# Side-chain replacements in a minibinder against a Derxia oxidase-family protein

A glutamate on a short helix of the target faces both helices of the starting binder, with a leucine beside it and a stretch of strand and loop nearby. The target is a pyridoxamine 5'-phosphate oxidase family protein from Derxia, or possibly one domain of it, and the binder is an 87-residue minibinder. All structures and effects on binding described here are computed, and none is measured.

Target sequence: MTDSQQEFWNRISGERALMLTTIGTDGRPSSRPMTLVQKDFDGTLWFFTSLRAPFVADIELNPQVGVTIADRAHDLWVSMRGEARISGDRARMELLWQPMVAAWFPDGLDDPDIALVEIALDDAEYWDVKESKLTQVFKMATAAMRHERPRLGEHGHLQL

Starting binder: MSSSRSDSQQSQQLAQQLKILEKRLKRLDRYEKRLERAIKRAGGDKSKRERLKRQLRWVRRRKSRIEAIYGKIVSAYREAVRRARSQ

Backbone model:
């Protein structure tokens, strides 16, 4: 994790809800709130979802997603972009699990449709509205680094 | 006026979407077969077998949902091709 990624995470880790934007089959964007439950950040966002959620079809067809925060109370305005995929990694689900998730999944990890949205962020930017500045927080490493990341899926192999 | 071009562009986009879903289904087929083999090799380890069976059910549920999306796109693709030809 880079120093700028750590600083970015320090700013956003207190947020409870983010808006996830997916691209529908008609090429049009749609958004819904997602609950932020992870404690650590390595360039990837993780959200619990159901395989039955309508936006899952969008991700299967087009992995390009946006993630936004608009928090007037904390003057926090963030735009993130990345590539999403649907994951059934149960070890990751166990690490991410918090009691509050039971509000959406009362059967817990035994829910047969429970899944994760895994979003590898390409970049993140925030707006300093008082100074009218756009600050780019980070840009993910080159495509070569993304190709070097192991695609061991749900096995929890060492990341590079 | 430009409806036949729009139908041709739509059919090309739909064909690309079908290719994407075919690749996902192929990866899931391979994962499904690995899980089936791992379950057979787990023998009497009941806890390991139950974890693998749960993952296999999950993979099959995801495959089924992708197959449903695929079927809808095939139908839309065939209609777009038909409209482009009947101009």
């Amino acid at each position: 994790m880079t120093d700028s990624q750590q600083e970015f995470w320090n700013r956003i880790s207190g947020e409870r809800a983010l808006m996830l934007t997916t691209i529908g089959t008609d090429g049009r964007p749609s958004s819904r709130p997602m609950t932020l439950v992870q404690k650590d950040f390595d360039g990837t966002l993780w959200f619990f979802t159901s395989l039955r959620a309508p936006f899952v079809a969008d991700i299967e067809l087009n992995p390009q997603v946006g993630v936004t925060i608009a928090d007037r109370a904390h003057d926090l305005w963030v735009s993130m972009r990345g590539e999403a995929r649907i994951s059934g990694d149960r070890a990751r689900m166990e690490l991410l699990w918090q009691p509050m998730v039971a509000a959406w999944f009362p059967d817990g990890l035994d829910d047969p449709d429970i899944a994760l949205v895994e979003i590898a962020l390409d970049d993140a930017e925030y707006w300093d509205v008082k100074e009218s500045k756009l600050t780019q927080v980070f840009k993910m490493a080159t495509a070569a680094m993304r190709h070097e990341r192991p695609r061991l899926g749900e096995h929890g192999h060492l990341q590079l | 006026m430009s409806s036949s071009r729009s139908d041709s562009q739509q059919s090309q986009q739909l064909a690309q979407q079908l290719k994407i879903l075919e690749k996902r289904l192929k990866r899931l087929d391979r994962y499904e077969k690995r899980l089936e083999r791992a379950i057979k090799r787990a023998g009497g380890d009941k806890s390991k077998r139950e974890r693998l069976k749960r993952q296999l059910r999950w993979v099959r549920r995801r495959k089924s949902r992708i197959e449903a999306i695929y079927g809808k796109i095939v139908s839309a693709y065939r209609e777009a091709v038909r409209r482009a030809r009947s101009q």

Each trial makes its replacements in the best design so far, initially the starting binder, and is compared with that design.

## 1. L21E and W58F

L21, on binder helix 1, rests against target L61. W58, on helix 2, lies among target L51, I86, S87, G88 and A115 and hydrogen-bonds to the backbone of I114. Replacing both gives a much poorer predicted binder, with no reliable bound arrangement. Glutamate puts charge against a leucine and phenylalanine lacks the indole NH, so either could be responsible.

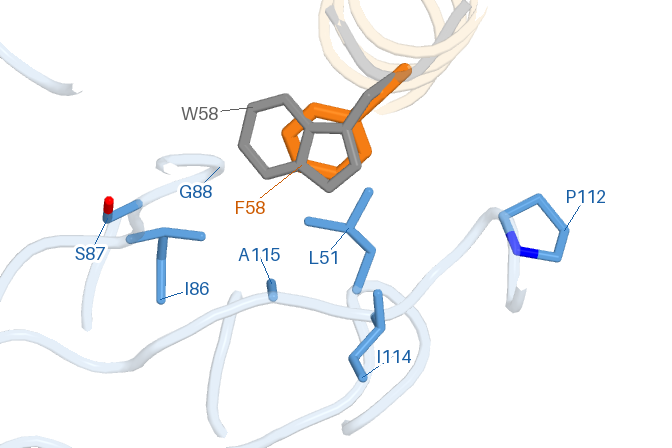
W58F overlaid on the earlier pose near target L51, I86 and I114, with the old side chain gray, the new one orange and target residues blue. These views use one predicted model apiece and draw its polar contacts as dashes; only those that persist from model to model count as bonds in the text.

## 2. I20V and I69F

Binder I20, on helix 1, grazes target E60 and L61, while I69, on helix 2, meets target A57. The pair is predicted to weaken binding greatly. Both new residues reach target L61, but binder I73 loses its contact there. The phenyl ring may crowd this patch, although its effect cannot be separated from the valine's.

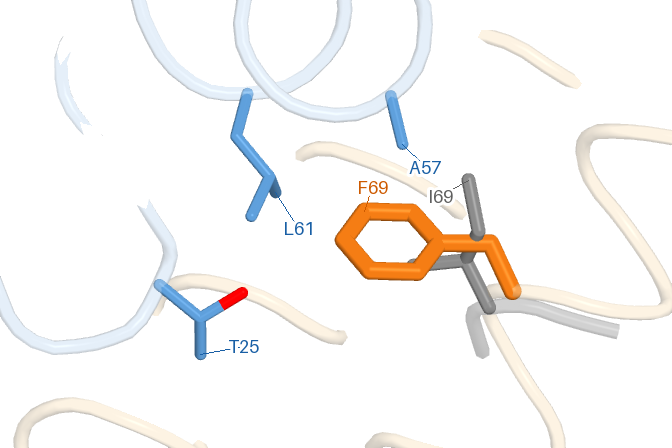
I69F with target T25, A57 and L61.

## 3. R61N and I73P

On helix 2, binder R61 touches target P112 and forms a salt bridge with D113, and binder I73 contacts target L61. These replacements are predicted to be harmful. Asparagine hydrogen-bonds to target D113 and the P112 backbone, while proline makes no lasting contact. The lost charge pair, lost packing or proline's disruption of the helix could each contribute.

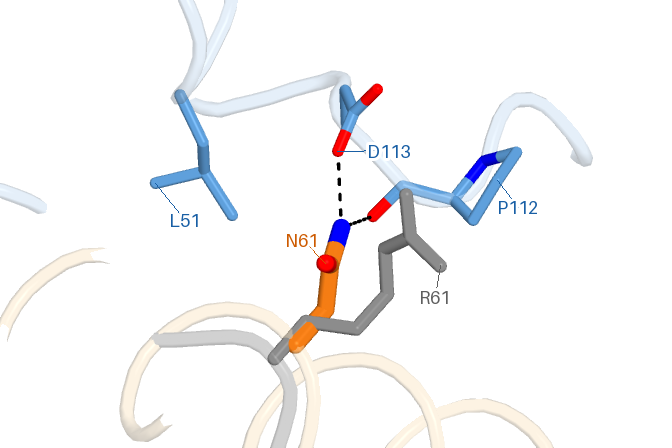
R61N with target L51, P112 and D113.

## 4. L21R and R61K

Binder L21 again gives up its place against target L61, this time together with binder R61, the partner of target D113. The result is predicted to be strongly deleterious, and no dependable pose emerges. Since lysine retains the positive charge, arginine at a hydrophobic contact is the likelier cause, though neither is tested alone.

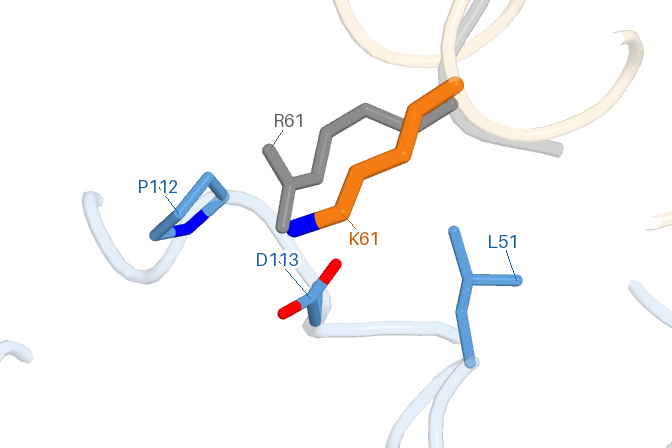
R61K overlaid on the earlier pose, with target L51, P112 and D113.

## 5. R65I

Binder R65, on helix 2, lies along target L51 and R52 and hydrogen-bonds to the L51 backbone. Isoleucine here makes a poorer predicted binder. It keeps only the L51 packing, suggesting that a short, branched side chain covers too little of this loop.

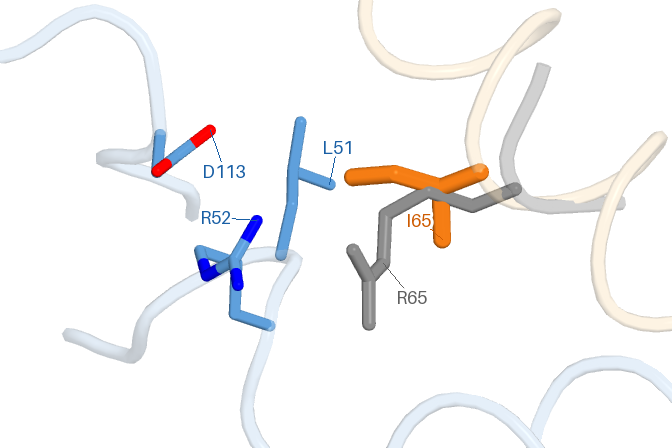
R65I with target L51, R52 and D113.

## 6. R24K

Binder R24, on helix 1, engages target E60 through packing, a salt bridge and a hydrogen bond to its backbone. Lysine is predicted to strengthen binding, and this variant becomes the best design so far. The same interactions persist, so the contacts do not explain the gain.

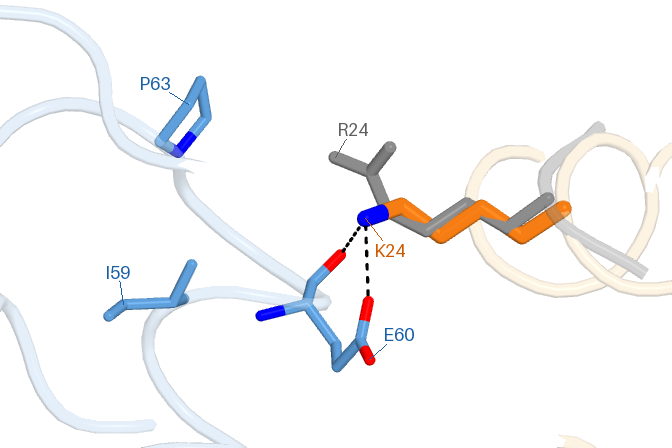
R24K with target I59, E60 and P63.

## 7. Q13R

Binder Q13, early in helix 1, has no consistent contact with the target. Its replacement is predicted to be neutral and is not retained. Arginine only brushes target T25, probably too lightly to matter.

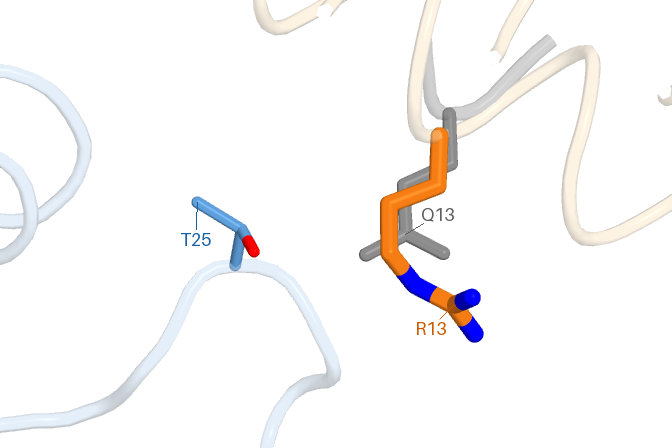
Q13R with target T25.

## 8. K24A

This replacement removes the binder lysine that pairs with target E60. It is predicted to weaken binding. Alanine makes no stable contact, which suggests that the position needs both length and positive charge to hold the glutamate.

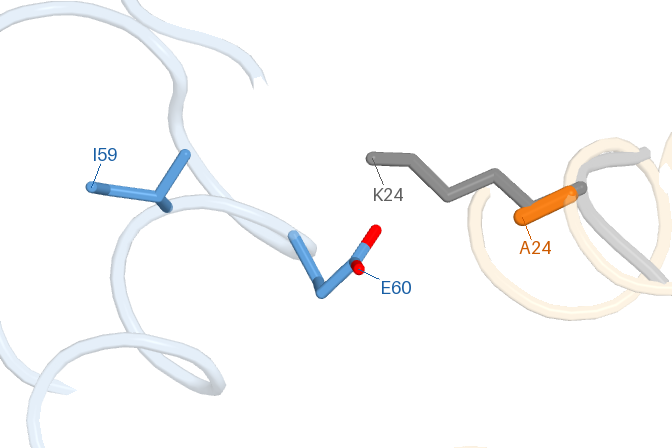
K24A with target I59 and E60.

## 9. Q17L

Binder Q17, on helix 1, leans on target L61. Leucine is predicted to be very harmful, leaving no trustworthy pose. The old packing contact does not explain this, as leucine should suit a hydrophobic neighbour. The amide may matter, since it hydrogen-bonds to the backbone of target T25 in several other variants.

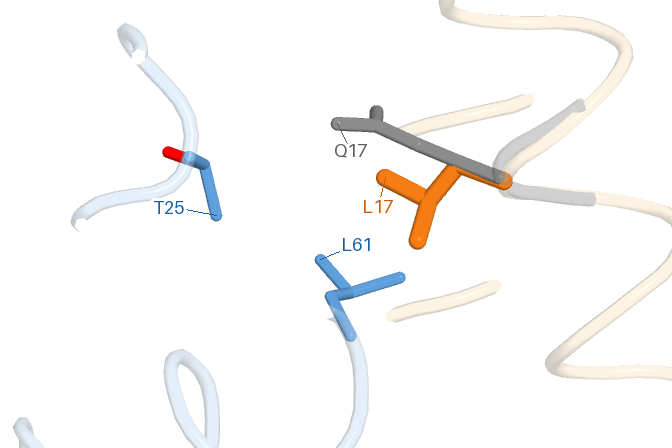
Q17L overlaid on the earlier pose, with target T25 and L61.

## 10. R54A and R62Y

On helix 2, binder R54 lies against the like-charged target R90 and forms a salt bridge with D110. Binder R62 touches target L51 and pairs with E60. Together the replacements are predicted to be harmless, but are not carried forward. Alanine still touches target R90, while tyrosine contacts target L51, I86 and E60, hydrogen-bonding to the last. Added packing and reduced repulsion may offset the lost salt bridges.

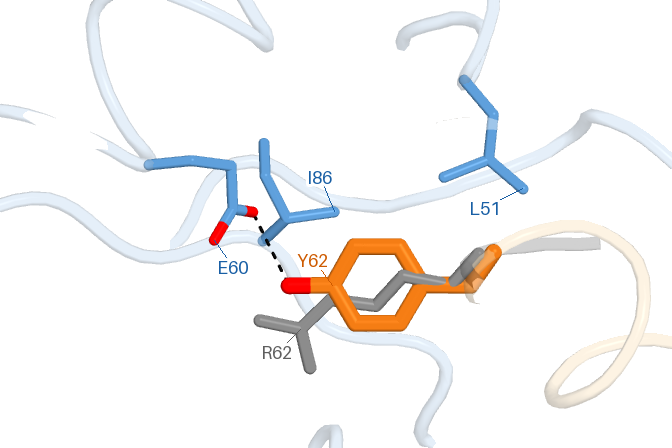
R62Y with target L51, E60 and I86, the old binder overlaid on the new pose.

## 11. L21F

Binder L21, the neighbour of target L61, is now replaced on its own. The variant is a far poorer predicted binder. Phenylalanine contacts target E60 and L61, but the binder shifts and its K24 loses the hydrogen bond to the E60 backbone. Hydrophobicity alone seems insufficient here, and the ring is probably too bulky.

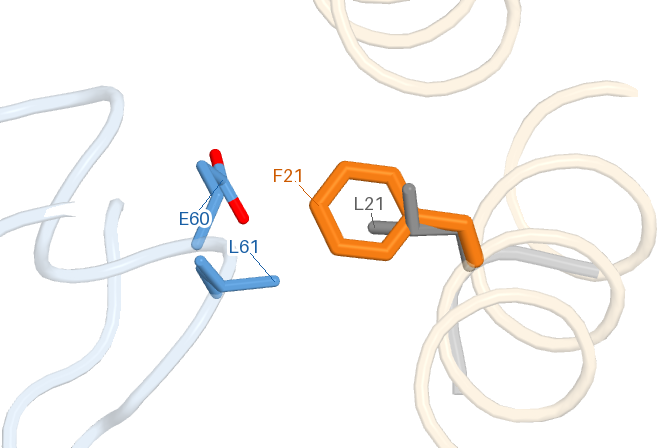
L21F with target E60 and L61, the old binder overlaid on the new pose.

## 12. R65W

In the best design so far, binder R65 touches target R52 and hydrogen-bonds to the L51 backbone. Tryptophan is predicted to be neutral and is not kept. It covers target L51 and R52 and hydrogen-bonds to D113. Unlike isoleucine, it may have the reach and polarity to stand in for arginine.

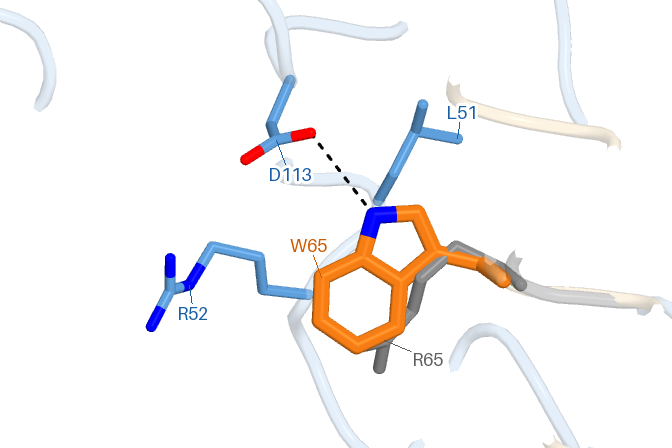
R65W with target L51, R52 and D113.

## 13. R61A and I66F

Binder R61 contacts target P112 and D113, and binder I66, also on helix 2, sits against target E60. This combination is predicted to weaken binding sharply. Alanine scarcely reaches the target, while phenylalanine stays against E60, whose backbone no longer bonds to binder K24. The missing D113 salt bridge, the larger ring or both may be to blame.

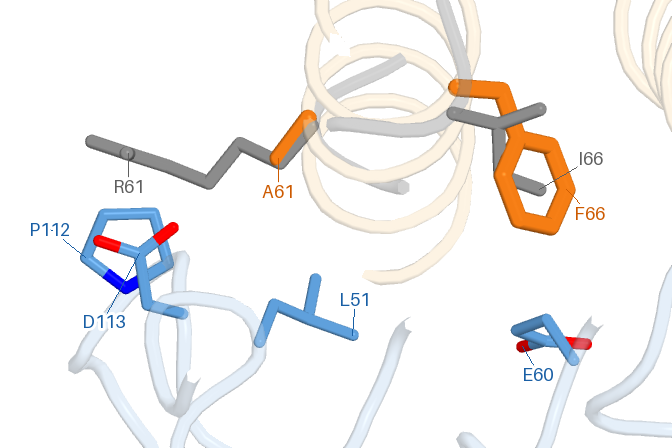
R61A and I66F with target L51, E60, P112 and D113, the old binder overlaid on the new pose.

## 14. K24R and Q55H

Binder K24 holds target E60, and Q55, on helix 2, hydrogen-bonds to the backbone of target G88. Changing both is predicted to be highly deleterious. Arginine keeps the polar interactions with E60 but not the packing, and histidine only skims G88. Undoing trial 6 probably accounts for some of the loss, and the missing G88 bond may add to it.

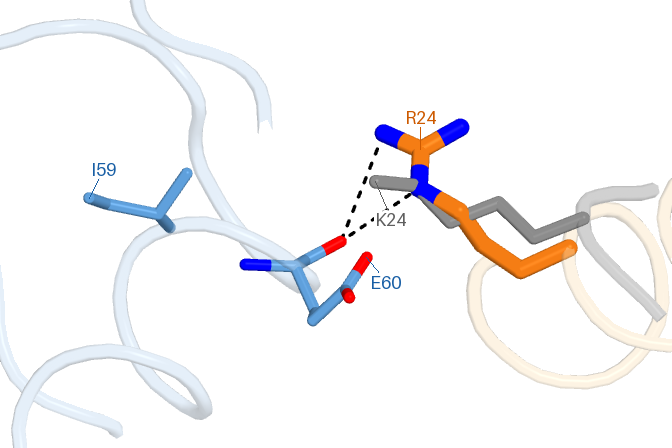
K24R with target I59 and E60.

## 15. W58I and R65S

Binder W58 spans target L51, I86 to G88, I114 and A115, while binder R65 meets target L51 and R52. The smaller residues give a much poorer predicted binder. The pose moves, leaving isoleucine against target G88 and R90 and serine against L51. Losing the indole's broad contact and hydrogen bond is a plausible cause, but shortening position 65 may also contribute.

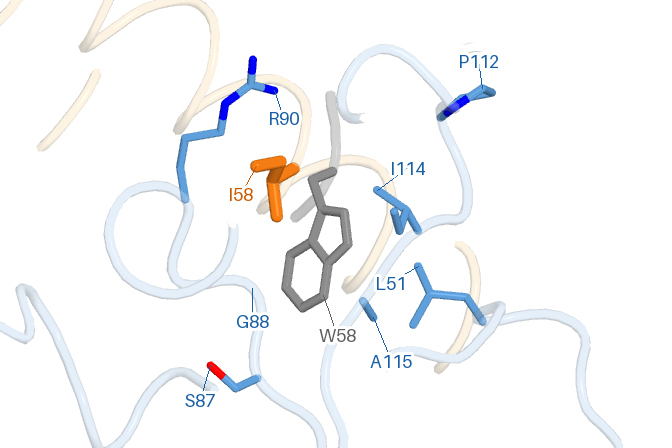
W58I with target residues including L51, G88, R90 and I114.

## 16. Q13R and R54W

Binder Q13 makes no regular contact, and binder R54 lies against target R90 while pairing with D110. The replacements are predicted to be beneficial, and both enter the best design so far. R13 again just grazes target T25. W54 packs against target R90 and M93 and hydrogen-bonds to the L109 backbone, and binder R51 gains a salt bridge with target E94, though near the like-charged R90. Because Q13R alone changed little, tryptophan probably supplies the gain, exchanging a charge repulsion for broader packing.

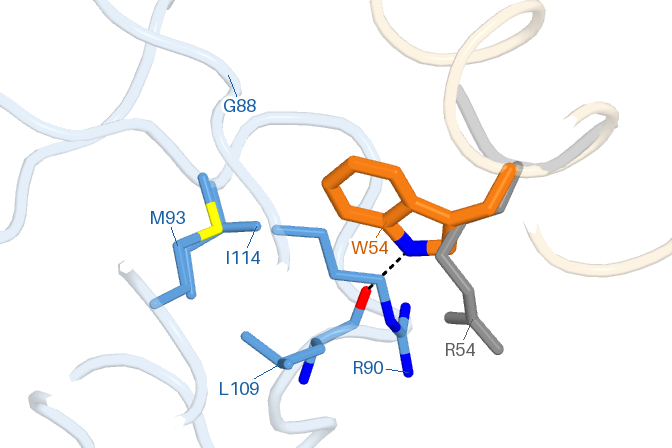
R54W with target R90, M93 and L109, the old binder overlaid on the new pose.

## 17. K24D

This replacement reverses the charge of the binder lysine paired with target E60. It is predicted to be severely harmful. Aspartate finds no steady partner and the binder shifts, consistent with repulsion between the carboxylates on top of the lost salt bridge.

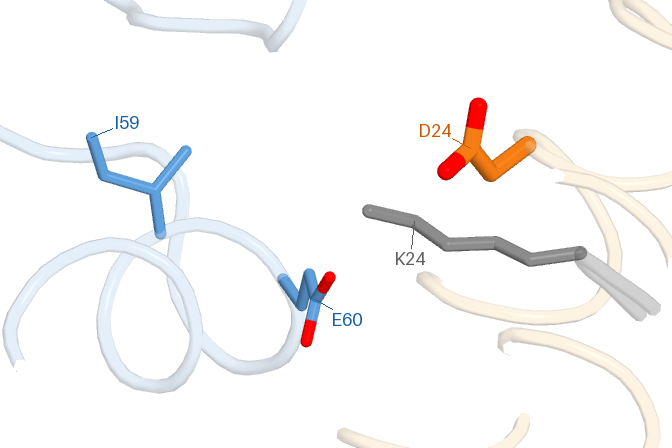
K24D with target I59 and E60.

## 18. R65Y

Binder R65 now rests against target R52, close to its positive charge. Tyrosine is predicted to be harmless, with no clear gain, so arginine stays. The ring contacts target L51, R52 and D113 and hydrogen-bonds to D113, apparently substituting much as tryptophan does.

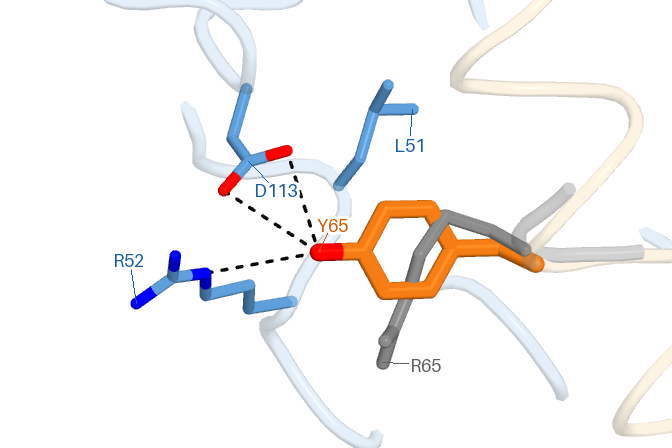
R65Y with target L51, R52 and D113.

## What the target wants from a binder

The best design overall comes from trial 16 and carries Q13R, R24K and R54W. It is a far better predicted binder than the starting design, with a confidently modelled interface.

Final binder: MSSSRSDSQQSQRLAQQLKILEKKLKRLDRYEKRLERAIKRAGGDKSKRERLKWQLRWVRRRKSRIEAIYGKIVSAYREAVRRARSQ

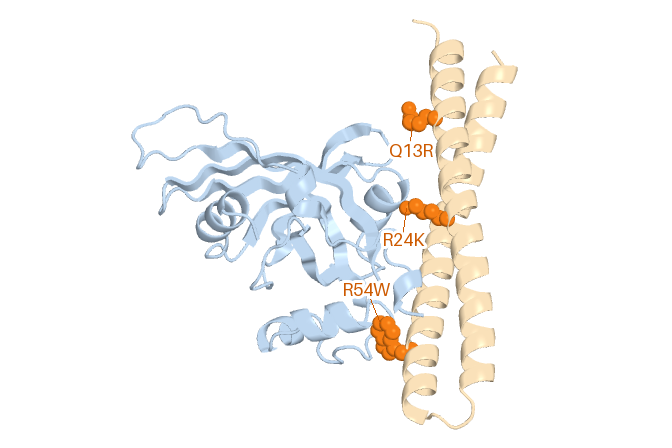
The final complex, with the target pale blue, the binder pale orange and side chains that differ from the start as orange spheres.

On binder helix 1, the predictions favor lysine at 24 against target E60, with leucine at 21 and glutamine at 17 beside target L61. On helix 2, they favor tryptophan at 54 against target R90 and M93. Position 65 accepts arginine, tryptophan or tyrosine, all large enough to reach target R52, while position 13 appears to matter little.

Evidence from paired replacements is less direct, but supports keeping binder W58 against the target's strands, Q55 at the target G88 backbone, R61 at target D113, and isoleucines at 66, 69 and 73 along the helix bearing target E60.

The predictions argue against alanine or aspartate at binder position 24, leucine at 17, isoleucine at 65, and an aromatic ring or, less certainly, a charge at 21. Extra bulk appears useful beside target R90 and M93, but risky around target E60 and L61.